User: A lysine sits between an alanine and a valine on the last strand of my target, the S4 RNA-binding domain of tyrosine--tRNA ligase from Levilactobacillus brevis. I have a nanobody to start from.

Target: TNIVELLTETAIEPSRRQAREDITNGAITINGERCTDTDAQLNPKTNFSGKFMVIRRGKKNYFLAKVK

Starting nanobody: QVQLVESGGGLVQAGGSLRLACIASGRTFSNYLFAWFRQAPGKEREFVAAIDWSDGSTYYGESVKGRFTISRDNAKNTVYLQMNRLKPEDTAVYFCAAFRLRSGDVDTLVNNAFWGQGTQVTVSS

Predicted complex (target, then binder):
């Protein structure tokens, strides 16, 4: 799953434009690692026993992304 | 209002064990995932383990898989983290977190977590 699509489908970001801005500004981490590539492909099934990703937006906003 | 209180931290020698507890209050937790995170000085918070309250499914970070066990006690509204074969690299403040899971238009559910205040674990060499 593309990172921009993940952030917008989960409503962590309100729009694709805002998601791209926050990614390029370095405000997004995935499982504790900063992600600045708007084309990054994320596979939640390979993290956390294949079920969850932990996303931080900014300094203290933590979100859980669960994929069926 | 959800409240999470951690306990069980302390100083332990490498190779030893500790058991952390997180007591949850303020609502029924049937639609929650509970997790432990840890944060060492100068580092970002790292996922450690999670348990889905409804069905008991468990999930682990790669660095702790096989050494740590997350469990729950429904009657006490408590989540435990059994930490075995501890290493100095496990030294951190350990935080309990609760994520409300919701059905959405995708099977991805997102919410800010409720957090406890943390409990210090120090593993000496």

Advisor: That lysine is K66, numbering each chain sequentially rather than by an antibody scheme. Every structure and binding outcome here is computed, and none is measured. The starting nanobody, our first incumbent or best design so far, has no reliably modelled position on the target.

User: What does N112→D do in the nanobody's CDR3?

Advisor: Predicted binding is essentially unchanged. The substitution adds a negative charge, but neither version docks convincingly, so there are no contacts to interpret. The incumbent stays.

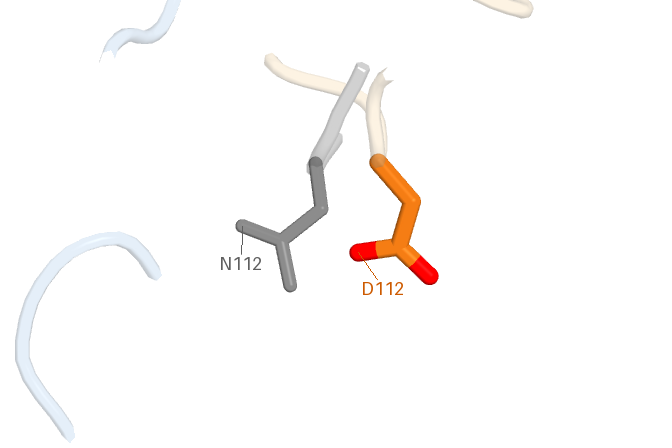
N112→D, with the old binder laid onto the new pose, old side chain gray and new orange; target residues, blue in these close-ups, are too distant to appear. The close-ups each come from a single predicted structure, whose polar contacts are dashed; the description keeps to bonds found in a majority of the models.

User: And Y59→H in CDR2?

Advisor: Again there is no predicted change. With the smaller, more polar ring the nanobody still finds no dependable placement, and Y59 remains.

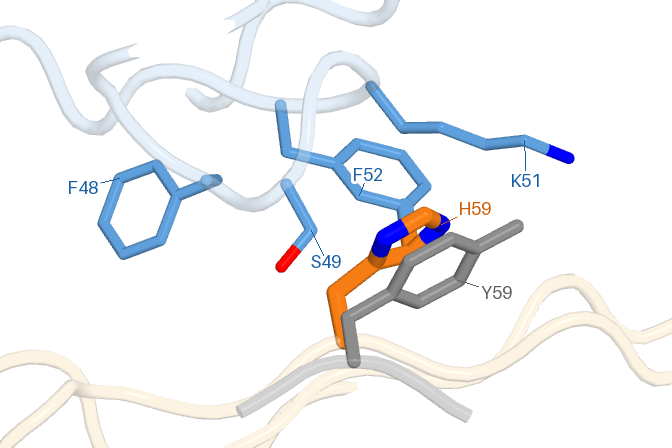
Y59→H with target F48, S49, K51 and F52.

User: What about L33→V + G104→S + V106→L?

Advisor: This variant is predicted to boost binding and becomes the incumbent. A defined complex appears, with V33 in CDR1 resting against target F52 and L64. In CDR3, L106 lies against target E9, while S104 makes no consistent contact. Better nonpolar fit may be responsible, though no single substitution can take the credit.

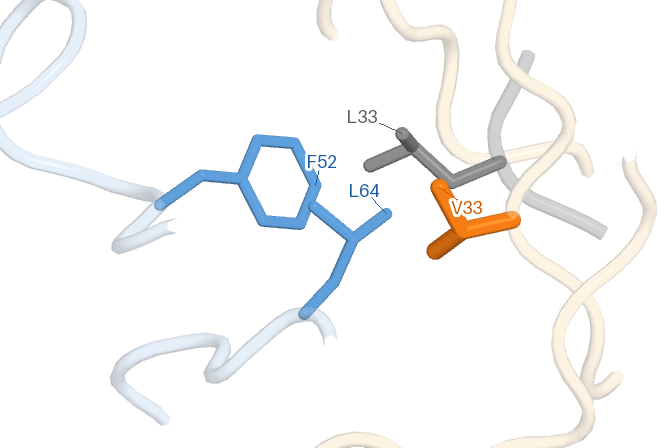
L33→V with target F52 and L64.

User: How does S57→D in CDR2 fare?

Advisor: Predicted binding holds level. S57 has no lasting contact, whereas D57 forms a salt bridge with target K66, as does the binder's D55. However, binder F47 leaves target F48 and binder L106 leaves E9, perhaps cancelling the benefit. S57 stays.

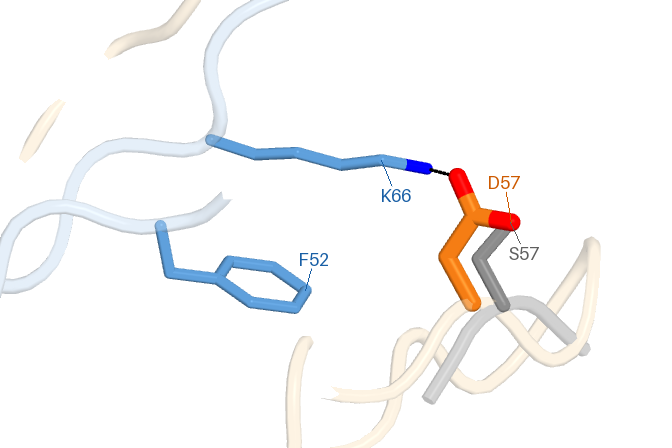
S57→D with target F52 and K66.

User: And V33→L + L106→V + T108→V?

Advisor: That is a predicted loss, so the incumbent stands. The complex is no longer placed reliably. Two substitutions undo the residues touching target F52, L64 and E9, and the third removes a CDR3 hydroxyl from a position skimming target L64 to K66. The retained S104 is evidently insufficient in this company.

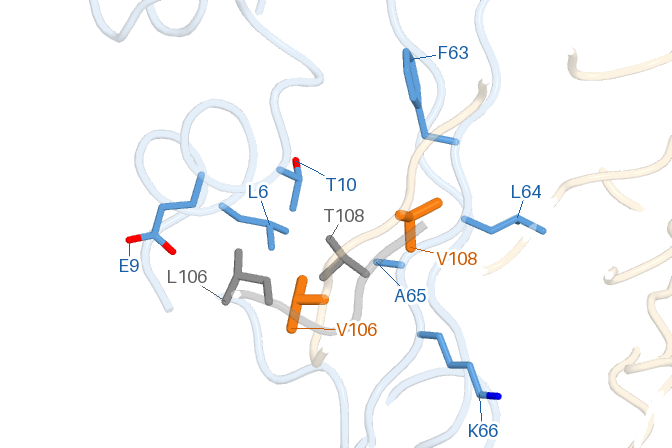
T108→V and L106→V with target L6, E9, T10 and F63 to K66.

User: What about L109→V in CDR3?

Advisor: It makes little predicted difference and is not kept. Leucine only grazes target L64, A65 and K66, and valine grazes F63, L64 and A65. Binder L106 loses E9, but position 109 itself seems to have little grip to give up in this design.

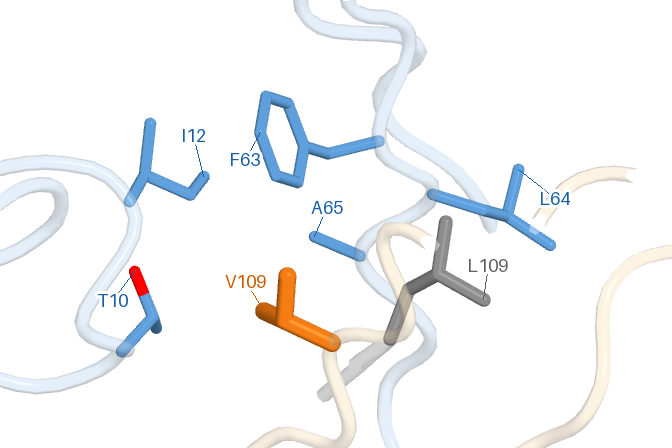
L109→V with target T10, I12, F63, L64 and A65.

User: What happens with V33→M + V110→Y?

Advisor: The pair is predicted to strengthen binding, and both carry forward. M33 keeps target F52 and L64 and also reaches K66. Where V110 only brushes target F63, Y110 lies against K66 and forms a backbone hydrogen bond with L64. Binder D55 gains a salt bridge to K66 too. Plausibly, the larger side chains cover the lysine's hydrocarbon stem while the acid meets its charged tip.

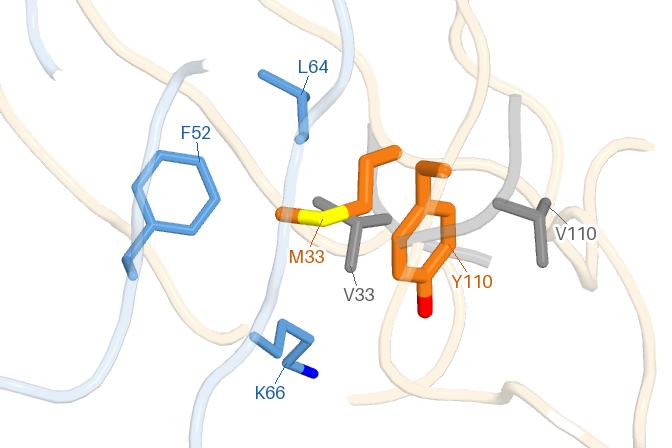
V110→Y and V33→M with target F52, L64 and K66.

User: And R102→Q + T108→Y, both in CDR3?

Advisor: No net change is predicted, and neither is kept. Q102 gives up the arginine's hydrogen bond to the backbone of target A11, and binder N112 loses its hold on Y62. Y108 preserves the threonine's backbone bond with target K66 and adds contact with K68. The changes may offset each other.

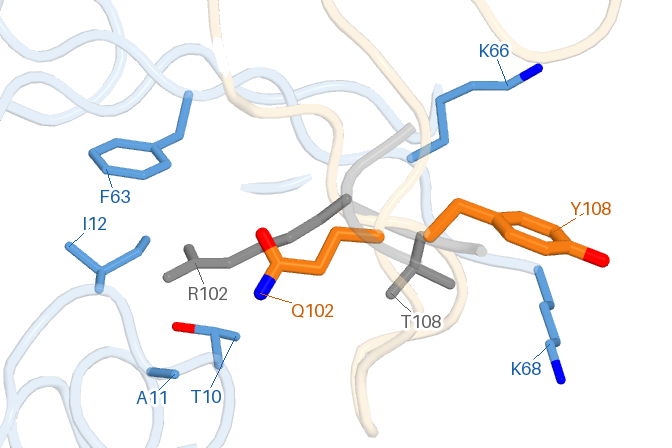
T108→Y and R102→Q with target T10, A11, I12, F63, K66 and K68.

User: How about L109→P + Y110→T?

Advisor: Expect a large predicted loss, leaving the incumbent in place. L109 by now nestles against target I12, F63 and A65, but proline merely skims A11 and F63. T110 has no stable contact, the backbone bonds to target L64 and K66 vanish, and the nanobody repositions. Proline lacks a backbone NH and restricts the chain, so it may disrupt strand pairing, although losing the tyrosine could matter as much.

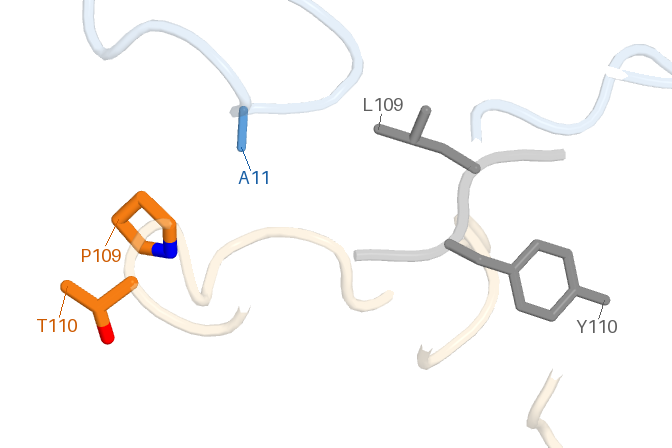
L109→P and Y110→T near target A11, with the old binder laid onto the new pose.

User: What does D107→A do in CDR3?

Advisor: Predicted binding stays about the same. The aspartate has no regular partner, and alanine only brushes target L6 and A65 to K68. Binder S104 and L106 gain contact with target T10 and E9, respectively, but the incumbent is not displaced.

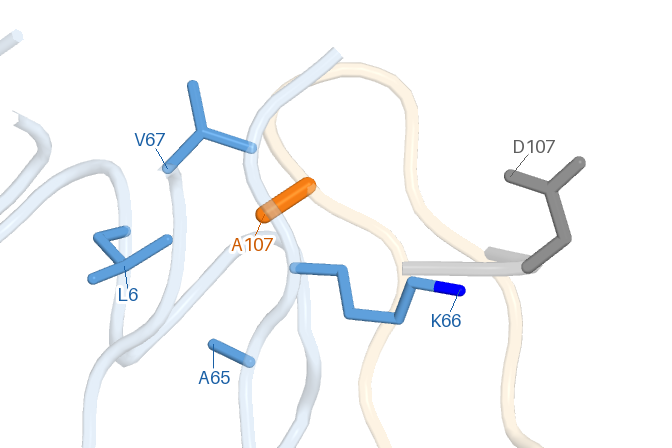
D107→A near target L6, A65, K66 and V67, with the old binder laid onto the new pose.

User: What about Y59→L + F99→W?

Advisor: This variant is predicted to diminish binding sharply and is dropped. In the incumbent, Y59 leans on target F52, and F99 in CDR3 lies against Y62, F63 and L64. After the substitutions, no dependable complex forms. Leucine lacks the tyrosine's ring and hydroxyl, and tryptophan may be too bulky beside the target strand. Either or both could be responsible.

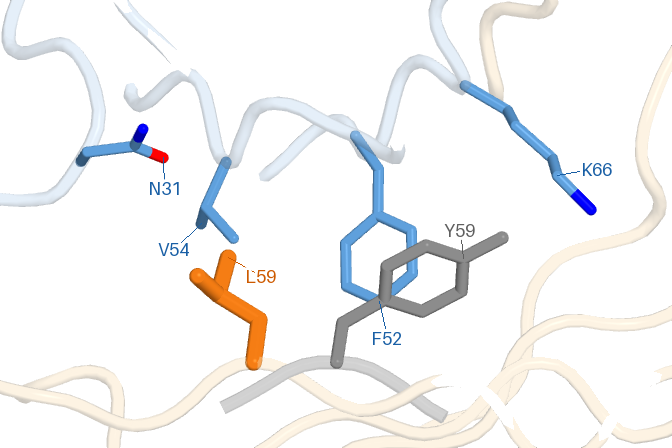
Y59→L with target N31, F52, V54 and K66.

User: And D107→A + N111→P + N112→L?

Advisor: Together they give a predicted gain and form the new incumbent. A107 still touches lightly. P111 sits against target F63, and L112 touches Y62 and bonds to its backbone, just as the asparagines do. Binder S104 gains a hydrogen bond with K68, while R102 lets go of A11. Since A107 alone is neutral, the gain probably needs at least one of the others, whose nonpolar side chains may suit these aromatic neighbours.

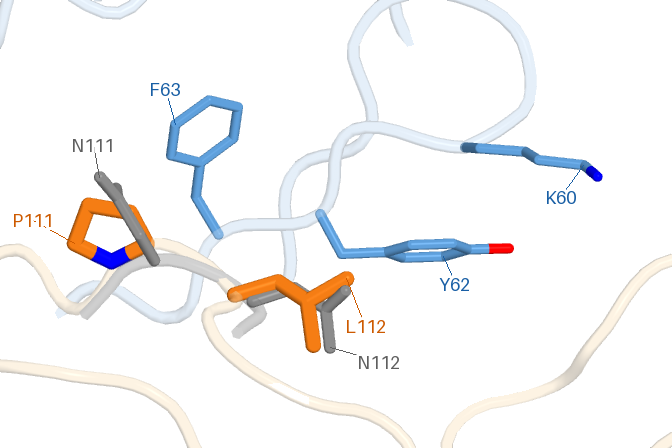
N112→L and N111→P with target K60, Y62 and F63.

User: How does T108→N fare?

Advisor: It is predicted to boost binding and joins the incumbent. Threonine and asparagine make the same backbone hydrogen bond with target K66. Nearby, binder Y110 regains contact with that lysine while binder D52 stops resting against it. This small exchange does not clearly explain the gain.

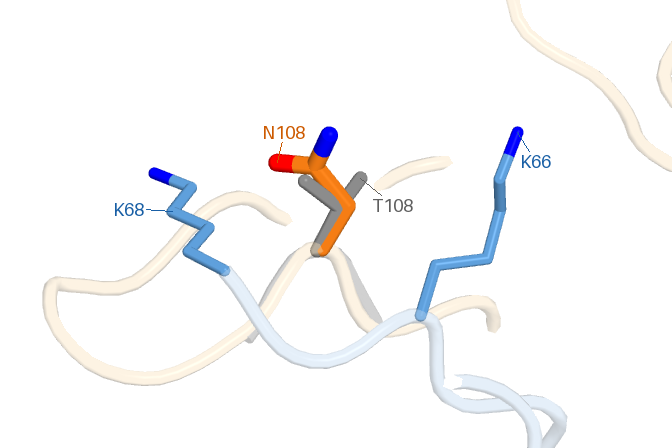
T108→N with target K66 and K68.

User: What happens with L106→V + Y110→T + L112→Y?

Advisor: Binding is predicted to weaken greatly, so the incumbent holds. L106 covers target E5, L6 and E9 and makes backbone hydrogen bonds involving E9 and K68, whereas the shorter valine only touches E9. T110 loses the tyrosine's backbone bond with target L64 and its contact with K66. Y112 keeps neither the leucine's contact with target Y62 nor its backbone bond. CDR3 thus seems to peel away from the strand at several points, and the blame cannot be assigned to one substitution.

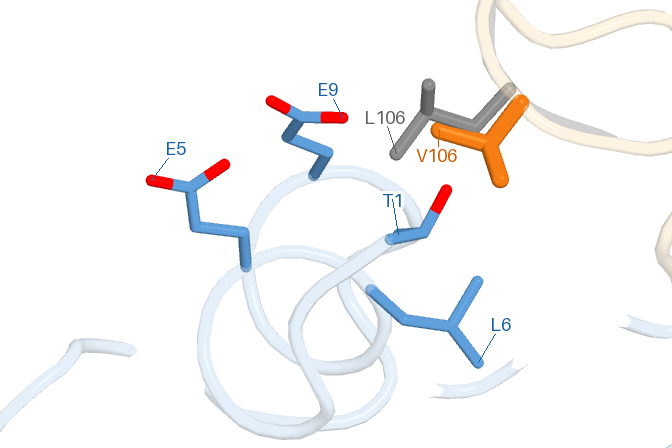
L106→V with target T1, E5, L6 and E9.

User: And F99→N?

Advisor: The result is a predicted gain, and N99 carries forward. The phenylalanine's contacts with target Y62, F63 and L64 disappear, and asparagine makes no lasting ones of its own. Instead, framework R45 and F47 settle against target Y62 and L64, respectively, and binder S103 hydrogen-bonds to K68. Meanwhile M33 leaves target F52 and L64, and S57 loses a bond to K66. A smaller residue may let its neighbours seat better, which would also fit the loss in the variant carrying tryptophan here.

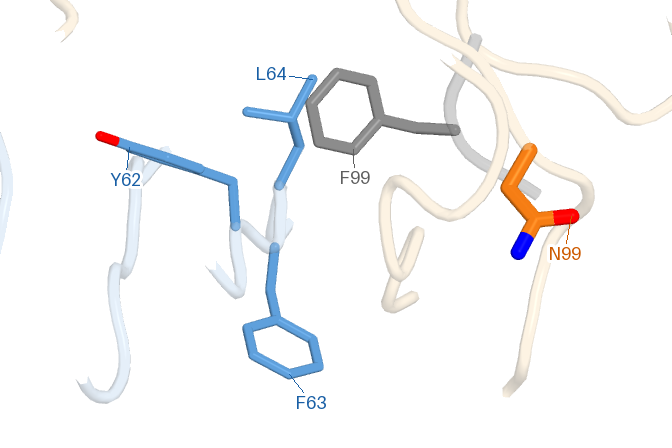
F99→N with target Y62, F63 and L64.

User: What about Y59→F + L112→M?

Advisor: The pair brings a large predicted loss and is not kept. Y59 touches target S49 and F52 and hydrogen-bonds to K66. F59, lacking the hydroxyl, loses that bond and lies against N31, F52 and V54. The nanobody shifts, with framework F37 leaving target V54 and F47 leaving F52, though M33 gains contacts. Because M112 keeps the leucine's contacts with target Y62 and L64, the missing hydroxyl is the likelier cause, but it is not tested alone.

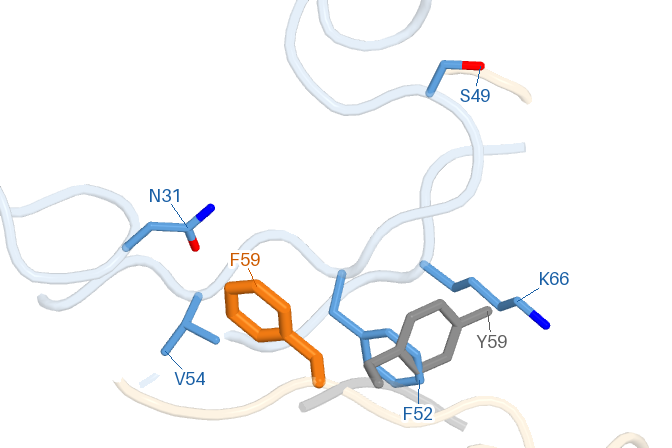
Y59→F with target N31, S49, F52, V54 and K66.

User: Which design comes out best?

Advisor: The incumbent that gains F99→N does. It carries L33→M + F99→N + G104→S + V106→L + D107→A + T108→N + V110→Y + N111→P + N112→L. It is predicted to bind far better than the start, with a confidently modelled interface.

Final nanobody: QVQLVESGGGLVQAGGSLRLACIASGRTFSNYMFAWFRQAPGKEREFVAAIDWSDGSTYYGESVKGRFTISRDNAKNTVYLQMNRLKPEDTAVYFCAANRLRSSDLANLYPLAFWGQGTQVTVSS

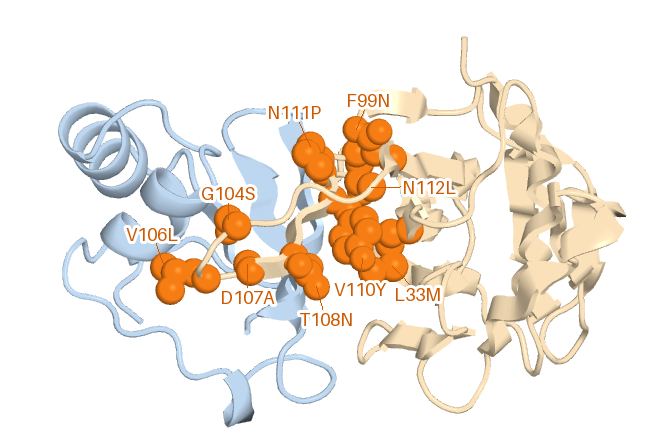
The whole final complex, target pale blue and binder pale orange, with side chains that differ from the start as orange spheres.

User: So what does this target want from a binder?

Advisor: The predictions favor a CDR3 that runs along the target's last strand, with binder residues 106, 108, 110 and 112 pairing backbone to backbone with target K68, K66, L64 and Y62, respectively. Its side chains are largely nonpolar: L106 against the helix at target E5, L6 and E9, L109 against I12, F63 and A65, P111 on F63, and L112 on Y62 and L64. Asparagine is favored over threonine at 108 and over phenylalanine at 99.

Target K66 appears to suit both nonpolar cover, from binder M33 and Y110, and polar partners, from D52, D55 and Y59. Framework F37, F47 and W115 cover the patch formed by target F48, F52, V54, Y62 and L64, while binder E44 forms salt bridges with R34 and R56.

The predictions argue against proline at binder position 109, valine at 106, threonine at 110, tyrosine at 112, tryptophan at 99 and removing the hydroxyl at 59. Each of those losses involves several substitutions at once, so these cautions are inferences.